The target is holo-[acyl-carrier-protein] synthase from Actinomycetota, the enzyme that attaches a phosphopantetheine arm to acyl carrier protein. The site consists of a short helix and neighboring strands and loops, and the binder is a nanobody. All structures and outcomes here are computed predictions, not experimental measurements.

Target sequence: MIRGIGVDIVDLARFTRQVERTPGLIPRLFAVGERGLPVHSLAGRFAAKEALIKALGDSVGTTWQELEIASDAHGNPGFVLHPSLTAVMASRGITSLHVTMTHDAGVACAFVVVEGDA

Starting nanobody: QVQLVESGGGMVQPGGSLRLSCAASGFTVSDNDMSWVRRAPGKGPEWVSTIMKADGTISYADSVKGRFTISRDNAKNTLYLQMNSLKPEDTALYYCTAGIHETVGGFSVLRLYWGQGTQVTVSS

This is the structural model for those sequences.
Amino acid sequence: MIRGIGVDIVDLARFTRQVERTPGLIPRLFAVGERGLPVHSLAGRFAAKEALIKALGDSVGTTWQELEIASDAHGNPGFVLHPSLTAVMASRGITSLHVTMTHDAGVACAFVVVEGDA
Amino acid sequence: QVQLVESGGGMVQPGGSLRLSCAASGFTVSDNDMSWVRRAPGKGPEWVSTIMKADGTISYADSVKGRFTISRDNAKNTLYLQMNSLKPEDTALYYCTAGIHETVGGFSVLRLYWGQGTQVTVSS
Repeated sequence: MIRGIGVDIVDLARFTRQVERTPGLIPRLFAVGERGLPVHSLAGRFAAKEALIKALGDSVGTTWQELEIASDAHGNPGFVLHPSLTAVMASRGITSLHVTMTHDAGVACAFVVVEGDA
Repeated sequence: QVQLVESGGGMVQPGGSLRLSCAASGFTVSDNDMSWVRRAPGKGPEWVSTIMKADGTISYADSVKGRFTISRDNAKNTLYLQMNSLKPEDTALYYCTAGIHETVGGFSVLRLYWGQGTQVTVSS
């Protein structure tokens, strides 16, 4: 059963300026494993983190770095199951997270669906 | 088909020890993040411990640190929880969980699978 849906859109030019203007923004928002990515990929991951928070309804029990996204061997994005995310999923009865991301027309977009038992 | 089967629960006195086992089938334990979660009477689920895939990074809830040890045996495809210095507040139904990444219809899914649980009762 769907327990939440989240979507977020990030303007790539604006995101790039924010990263350039604000030292420390990247380590504040991203896990070590994410930080080496190009800015357009970081924007997609930020959109995915925001989309997950919207789907959950809040960010209680997690930090930005713990909402880490990694790619599989085929390049598909997925959330890394950090212990804090396991704890949130367990306590809220959430059984699956769905995520997809895209880039086009100067924006990054991410869509998240959160499912749990009926 | 993913299956998780917990065993090793039982009744023990305070200060006692138990070892829980979780036999996994349908996936490889070392390729996935594995956790123990417990549910005490009248309470919601409480995360206990996680062992991360491949590199084996381990974490524990503060309430069990120093007393519980998570481990896996990759040859047997089995997850363990060694519980020492047990207290009455450790009484709970203990679940094995697996976080498994799947691709469905061209997008990524992270699924959290649960076993049926094994009962641990700590009382005099």

Residues are numbered sequentially along each chain, not by an antibody scheme. Each variant is made from, and compared with, the working design, meaning the best so far.

## Variant 1: D33M/G106H

What is the predicted net effect on binding of D33M/G106H?

Result: A net loss, so neither edit is kept. In CDR1, Asp33 rests against target Leu81, and methionine reaches His82 as well. In CDR3, Gly106 only grazes target Asn76, whereas His106 makes a backbone hydrogen bond to target Thr100. Binder Phe107 also meets target Phe111. These added contacts do not explain the loss, and neither edit can be singled out.

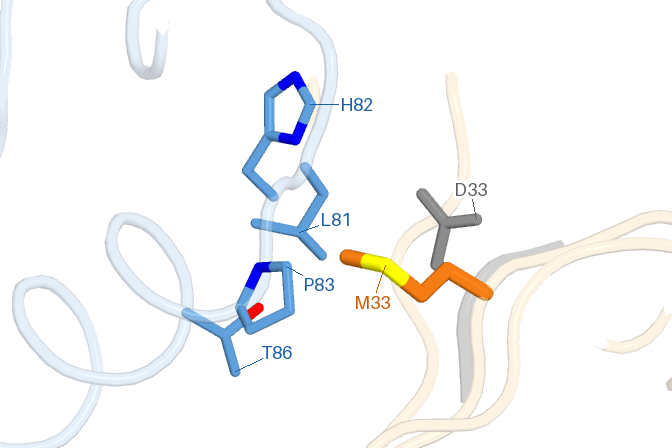
D33M beside target Leu81, His82, Pro83 and Thr86, with the old side chain gray, the new one orange and the target's residues blue. These views use one predicted model apiece and draw its polar contacts as dashes; a bond that most other predictions lack is treated as absent in the text.

## Variant 2: R111H

Does R111H leave the predicted affinity unchanged?

Result: No, it increases, and His111 joins the working design. Both side chains at this CDR3 position only brush target Thr95 and Ser96, so the contacts offer no explanation. Shedding arginine's charge or flexibility may help.

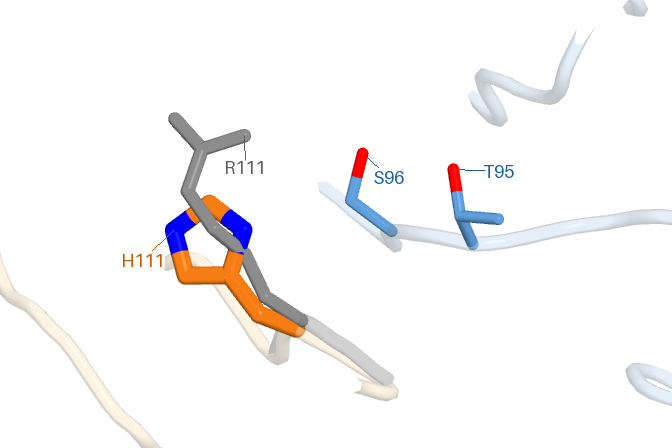
R111H beside target Thr95 and Ser96.

## Variant 3: T50Y

Say the binder carries T50Y. Gain, loss or no real change in predicted binding?

Result: Loss, so Thr50 stays. This CDR2 threonine sits against target Pro83. Tyrosine additionally contacts target Leu81 and His82 and hydrogen-bonds to the Leu81 backbone. However, binder Trp47 loses target Thr86 and Ala87, and binder His101 loses its bond to target Phe79. The ring may win its contacts by displacing others.

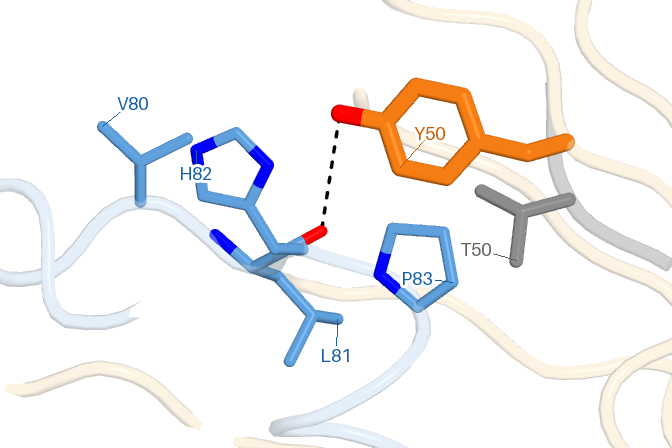
T50Y with target Val80, Leu81, His82 and Pro83.

## Variant 4: L110R

What happens to predicted binding when the working design takes on L110R?

Result: A large loss, and Leu110 stays. This CDR3 leucine nestles among target Phe79, Leu81 and Leu97, pairing its backbone with that of Leu97. The arginine variant cannot be placed reliably on the target, plausibly because a charge is costly to bury in so hydrophobic a patch.

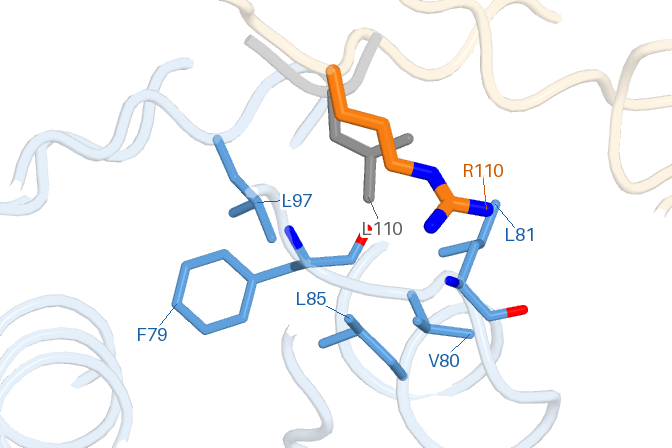
L110R, laid onto the earlier design's pose, with target Phe79, Val80, Leu81, Leu85 and Leu97.

## Variant 5: V29I/S108T

Does V29I/S108T leave the predicted affinity where it is?

Result: Yes, roughly, and the pair is not adopted. Position 29 in CDR1 has no lasting target contact either way. In CDR3, Thr108 keeps serine's hydrogen bonds to the backbones of target Pro77 and Val99 and adds packing against Pro77 and Gly78. Binder Met52 also settles against target Leu81 and His82, but the extra contacts bring no evident benefit.

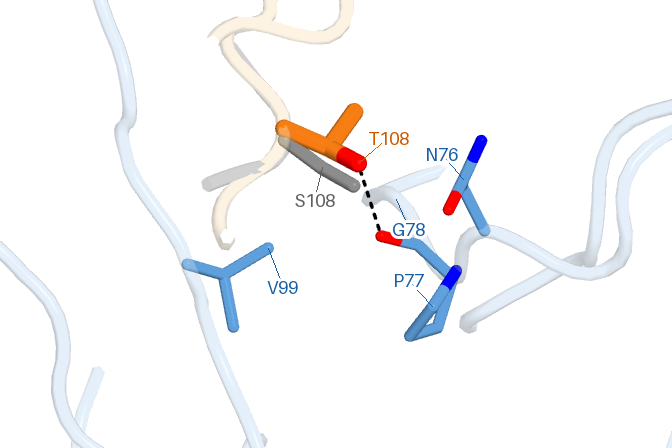
S108T with target Asn76, Pro77, Gly78 and Val99.

## Variant 6: M52L

Suppose M52L goes in. Does predicted binding rise, fall or hold?

Result: It falls, so Met52 stays. This CDR2 methionine skims target Val80, Leu81 and His82, while leucine skims only the last two. Binder Asp33 gains a hydrogen bond to the target Leu81 backbone. Methionine's reach may suit this loop better, though such light contacts are thin evidence.

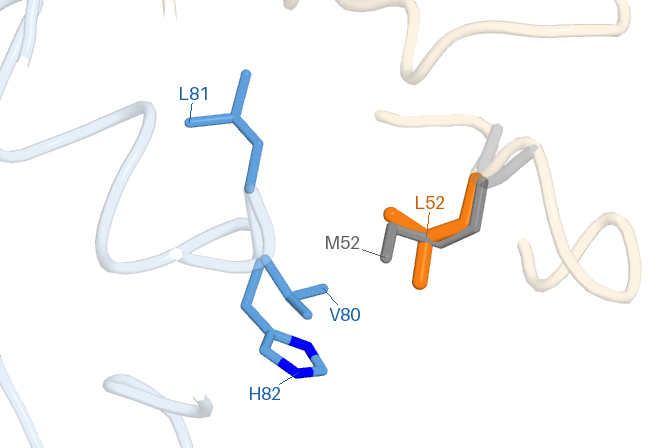
M52L near target Val80, Leu81 and His82.

## Variant 7: S108T/L112M

What net effect is S108T/L112M expected to have on binding?

Result: A net gain, and both edits are carried forward. Thr108 again adds packing against target Pro77 and Gly78. In CDR3, Leu112 contacts target Met89 and Thr95, whereas Met112 spreads across Leu81, Thr86, Met89 and Ala90, keeping the backbone bond to Thr95. Binder Met52 gains contact with target His82, and binder Thr103 bonds to target Asn76.

Flexible methionine may fit this largely nonpolar surface better. The neutral outcome of V29I/S108T points that way, but L112M is not tested alone.

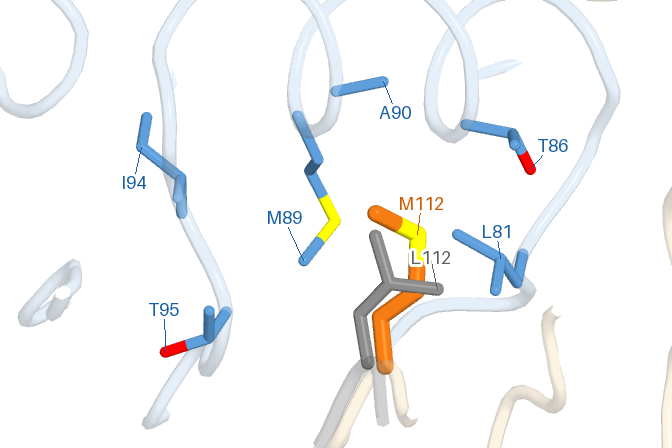
L112M among target Leu81, Thr86, Met89, Ala90, Ile94 and Thr95.

## Variant 8: V109Y

Is the predicted affinity the same after V109Y?

Result: No, it drops, and Val109 stays. Valine leans on target His98, and tyrosine adds Ser96. Although binder Ser59 gains contact with target Pro83, the CDR3 residues Thr103 and Thr108 lose their hydrogen bonds to target Asn76 and Pro77, and binder Phe107 leaves target Thr100. The bulky ring seems to unsettle its own loop.

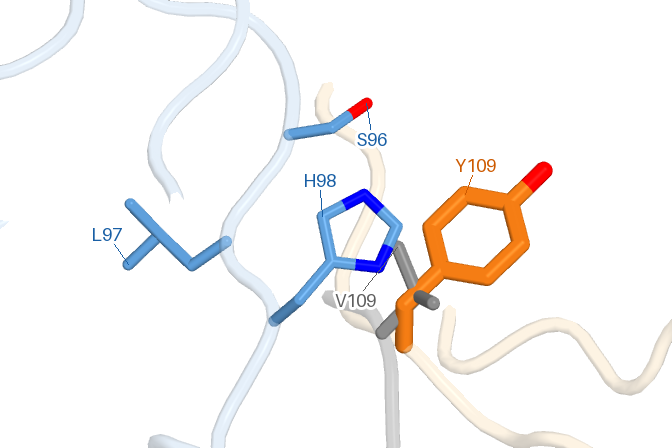
V109Y beside target Ser96, Leu97 and His98.

## Variant 9: T50L

Say T50L is introduced. Gain, loss or no real change in modelled binding?

Result: A large loss, so Thr50 stays. Both residues lie against target Pro83, leaving the drop unexplained by contacts. Since tyrosine also loses, this position may prefer a small polar side chain, though size alone cannot explain why leucine fares worse.

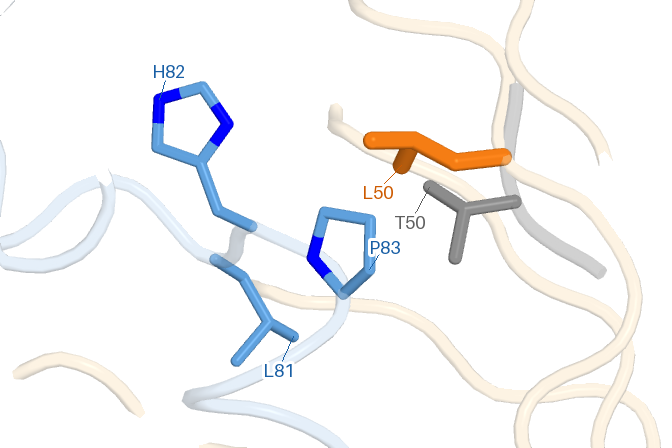
T50L with target Leu81, His82 and Pro83.

## Variant 10: T103R

What is the computed net effect of T103R on binding?

Result: A net gain, and Arg103 enters the working design. Arginine stays against target Asn76 but gives up threonine's hydrogen bond to it, while binder Phe107 gains contact with target Val99 and Phe111. Better seating of CDR3 could be responsible. So could attraction to nearby target Asp72, although no salt bridge is seen.

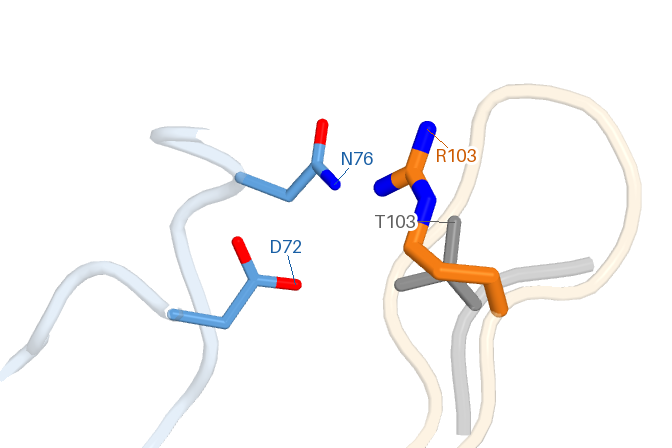
T103R near target Asp72 and Asn76.

## Variant 11: T108Y

Does T108Y leave the modelled affinity unchanged?

Result: No, it drops, and Thr108 stays. Tyrosine keeps the backbone pairing with target Val99 and lies against Asn76 and Pro77, but loses the Pro77 hydrogen bond and the Gly78 contact. Binder Arg103 also parts from target Asn76. Serine and threonine hold a hydroxyl close to the main chain, whereas tyrosine probably carries it too far out.

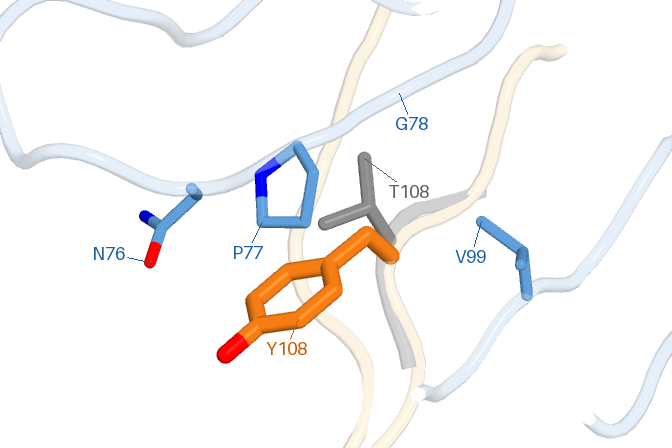
T108Y with target Asn76, Pro77, Gly78 and Val99.

## Variant 12: H101T

Suppose the binder takes on H101T. Does predicted binding rise, fall or hold?

Result: It roughly holds, and the working design keeps His101. This CDR3 histidine hydrogen-bonds to the backbone of target Phe79, which threonine hardly reaches. The bond apparently adds little, perhaps because water can replace it.

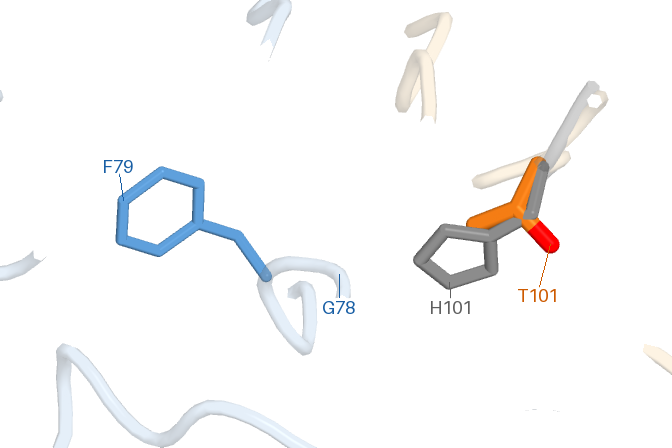
H101T beside target Gly78 and Phe79.

## Variant 13: G99P/F107M

What does G99P/F107M do to predicted binding overall?

Result: It brings a large loss, and neither edit is kept. Beforehand, binder Gly99 grazes target Leu81, and binder Phe107 covers target His98, Val99, Thr100 and Phe111. Afterward, no dependable binding arrangement emerges. Proline may restrict the base of CDR3 where glycine lets it bend, but the two edits cannot be separated.

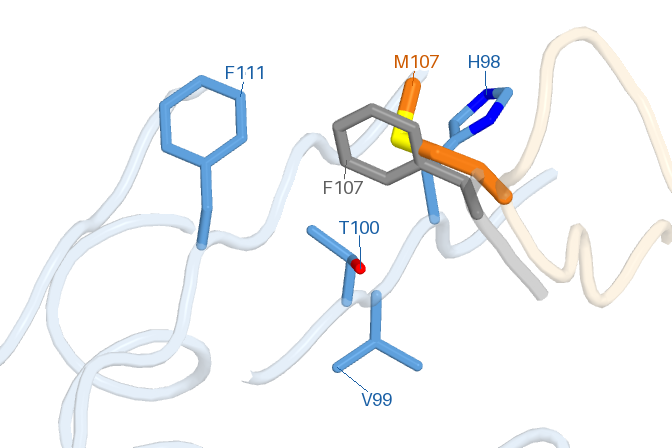
F107M with target His98, Val99, Thr100 and Phe111.

## Variant 14: F107T

Does F107T leave the predicted affinity where it is?

Result: Yes, approximately, and Phe107 stays. Threonine retains contact with target His98 and Val99 but not Thr100 or Phe111, while binder Arg103 gains a hydrogen bond to target Asn76. The ring may contribute little, or the new bond may offset its removal.

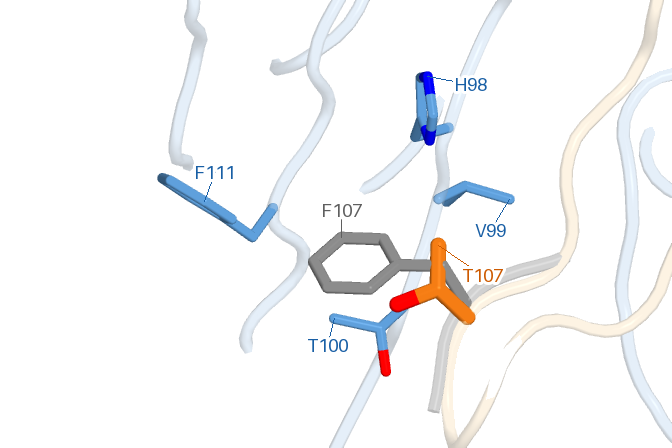
F107T with target His98, Val99, Thr100 and Phe111.

## Variant 15: F107H/V109N

Say the binder carries F107H/V109N. Gain, loss or no real change in predicted binding?

Result: Loss, so both edits are dropped. His107 hydrogen-bonds to target His98 but packs against that residue alone. Asn109 keeps valine's His98 contact and adds a bond to the target Leu97 backbone, while binder Gly106 loses its bond to target Thr100. The new bonds may not repay the cost of stripping water from polar groups, though neither edit is isolated.

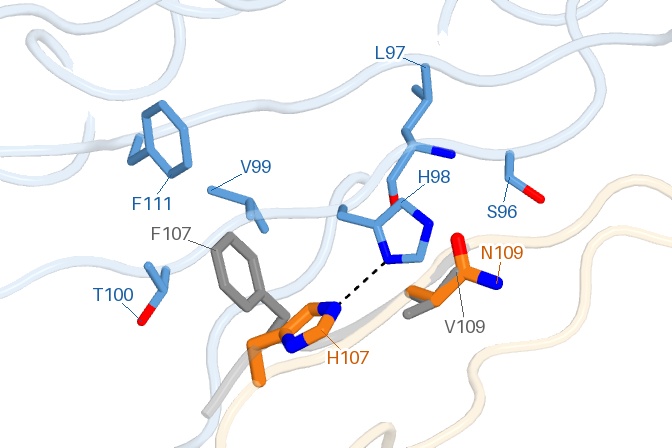
F107H/V109N with target Ser96, Leu97, His98, Val99, Thr100 and Phe111.

## The resulting design

The best design carries T103R/S108T/R111H/L112M, all in CDR3, and is predicted to bind far better than the start. Its interface is modelled with confidence, and His111 now hydrogen-bonds to target Ser96.

Final sequence: QVQLVESGGGMVQPGGSLRLSCAASGFTVSDNDMSWVRRAPGKGPEWVSTIMKADGTISYADSVKGRFTISRDNAKNTLYLQMNSLKPEDTALYYCTAGIHERVGGFTVLHMYWGQGTQVTVSS

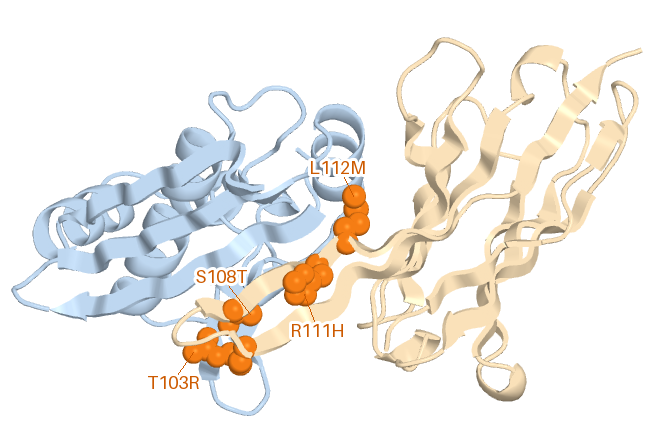
The final complex, with the target pale blue, the binder pale orange and the side chains that differ from the start as orange spheres.

## What this target wants

The predictions favor a CDR3 that runs along the target's strand, with binder positions 108, 110 and 112 pairing backbone to backbone with target Val99, Leu97 and Thr95. Their preferred side chains are a small hydroxyl-bearing one at 108, leucine in the hydrophobic patch at 110 and, alongside Thr108, methionine against the helix at 112. Framework residues Pro45, Trp47 and Trp114 also cover that helix.

Elsewhere on the binder, the predictions favor threonine at 50, methionine at 52, arginine at 103, compact valine at 109 and histidine at 111, while 101 and 107 each tolerate threonine. They argue against arginine at 110, larger residues at 50, tyrosine at 108 or 109 and, less certainly, proline at 99. Extra contacts alone are a poor guide, since several variants that add them disturb existing ones and are predicted to bind less well.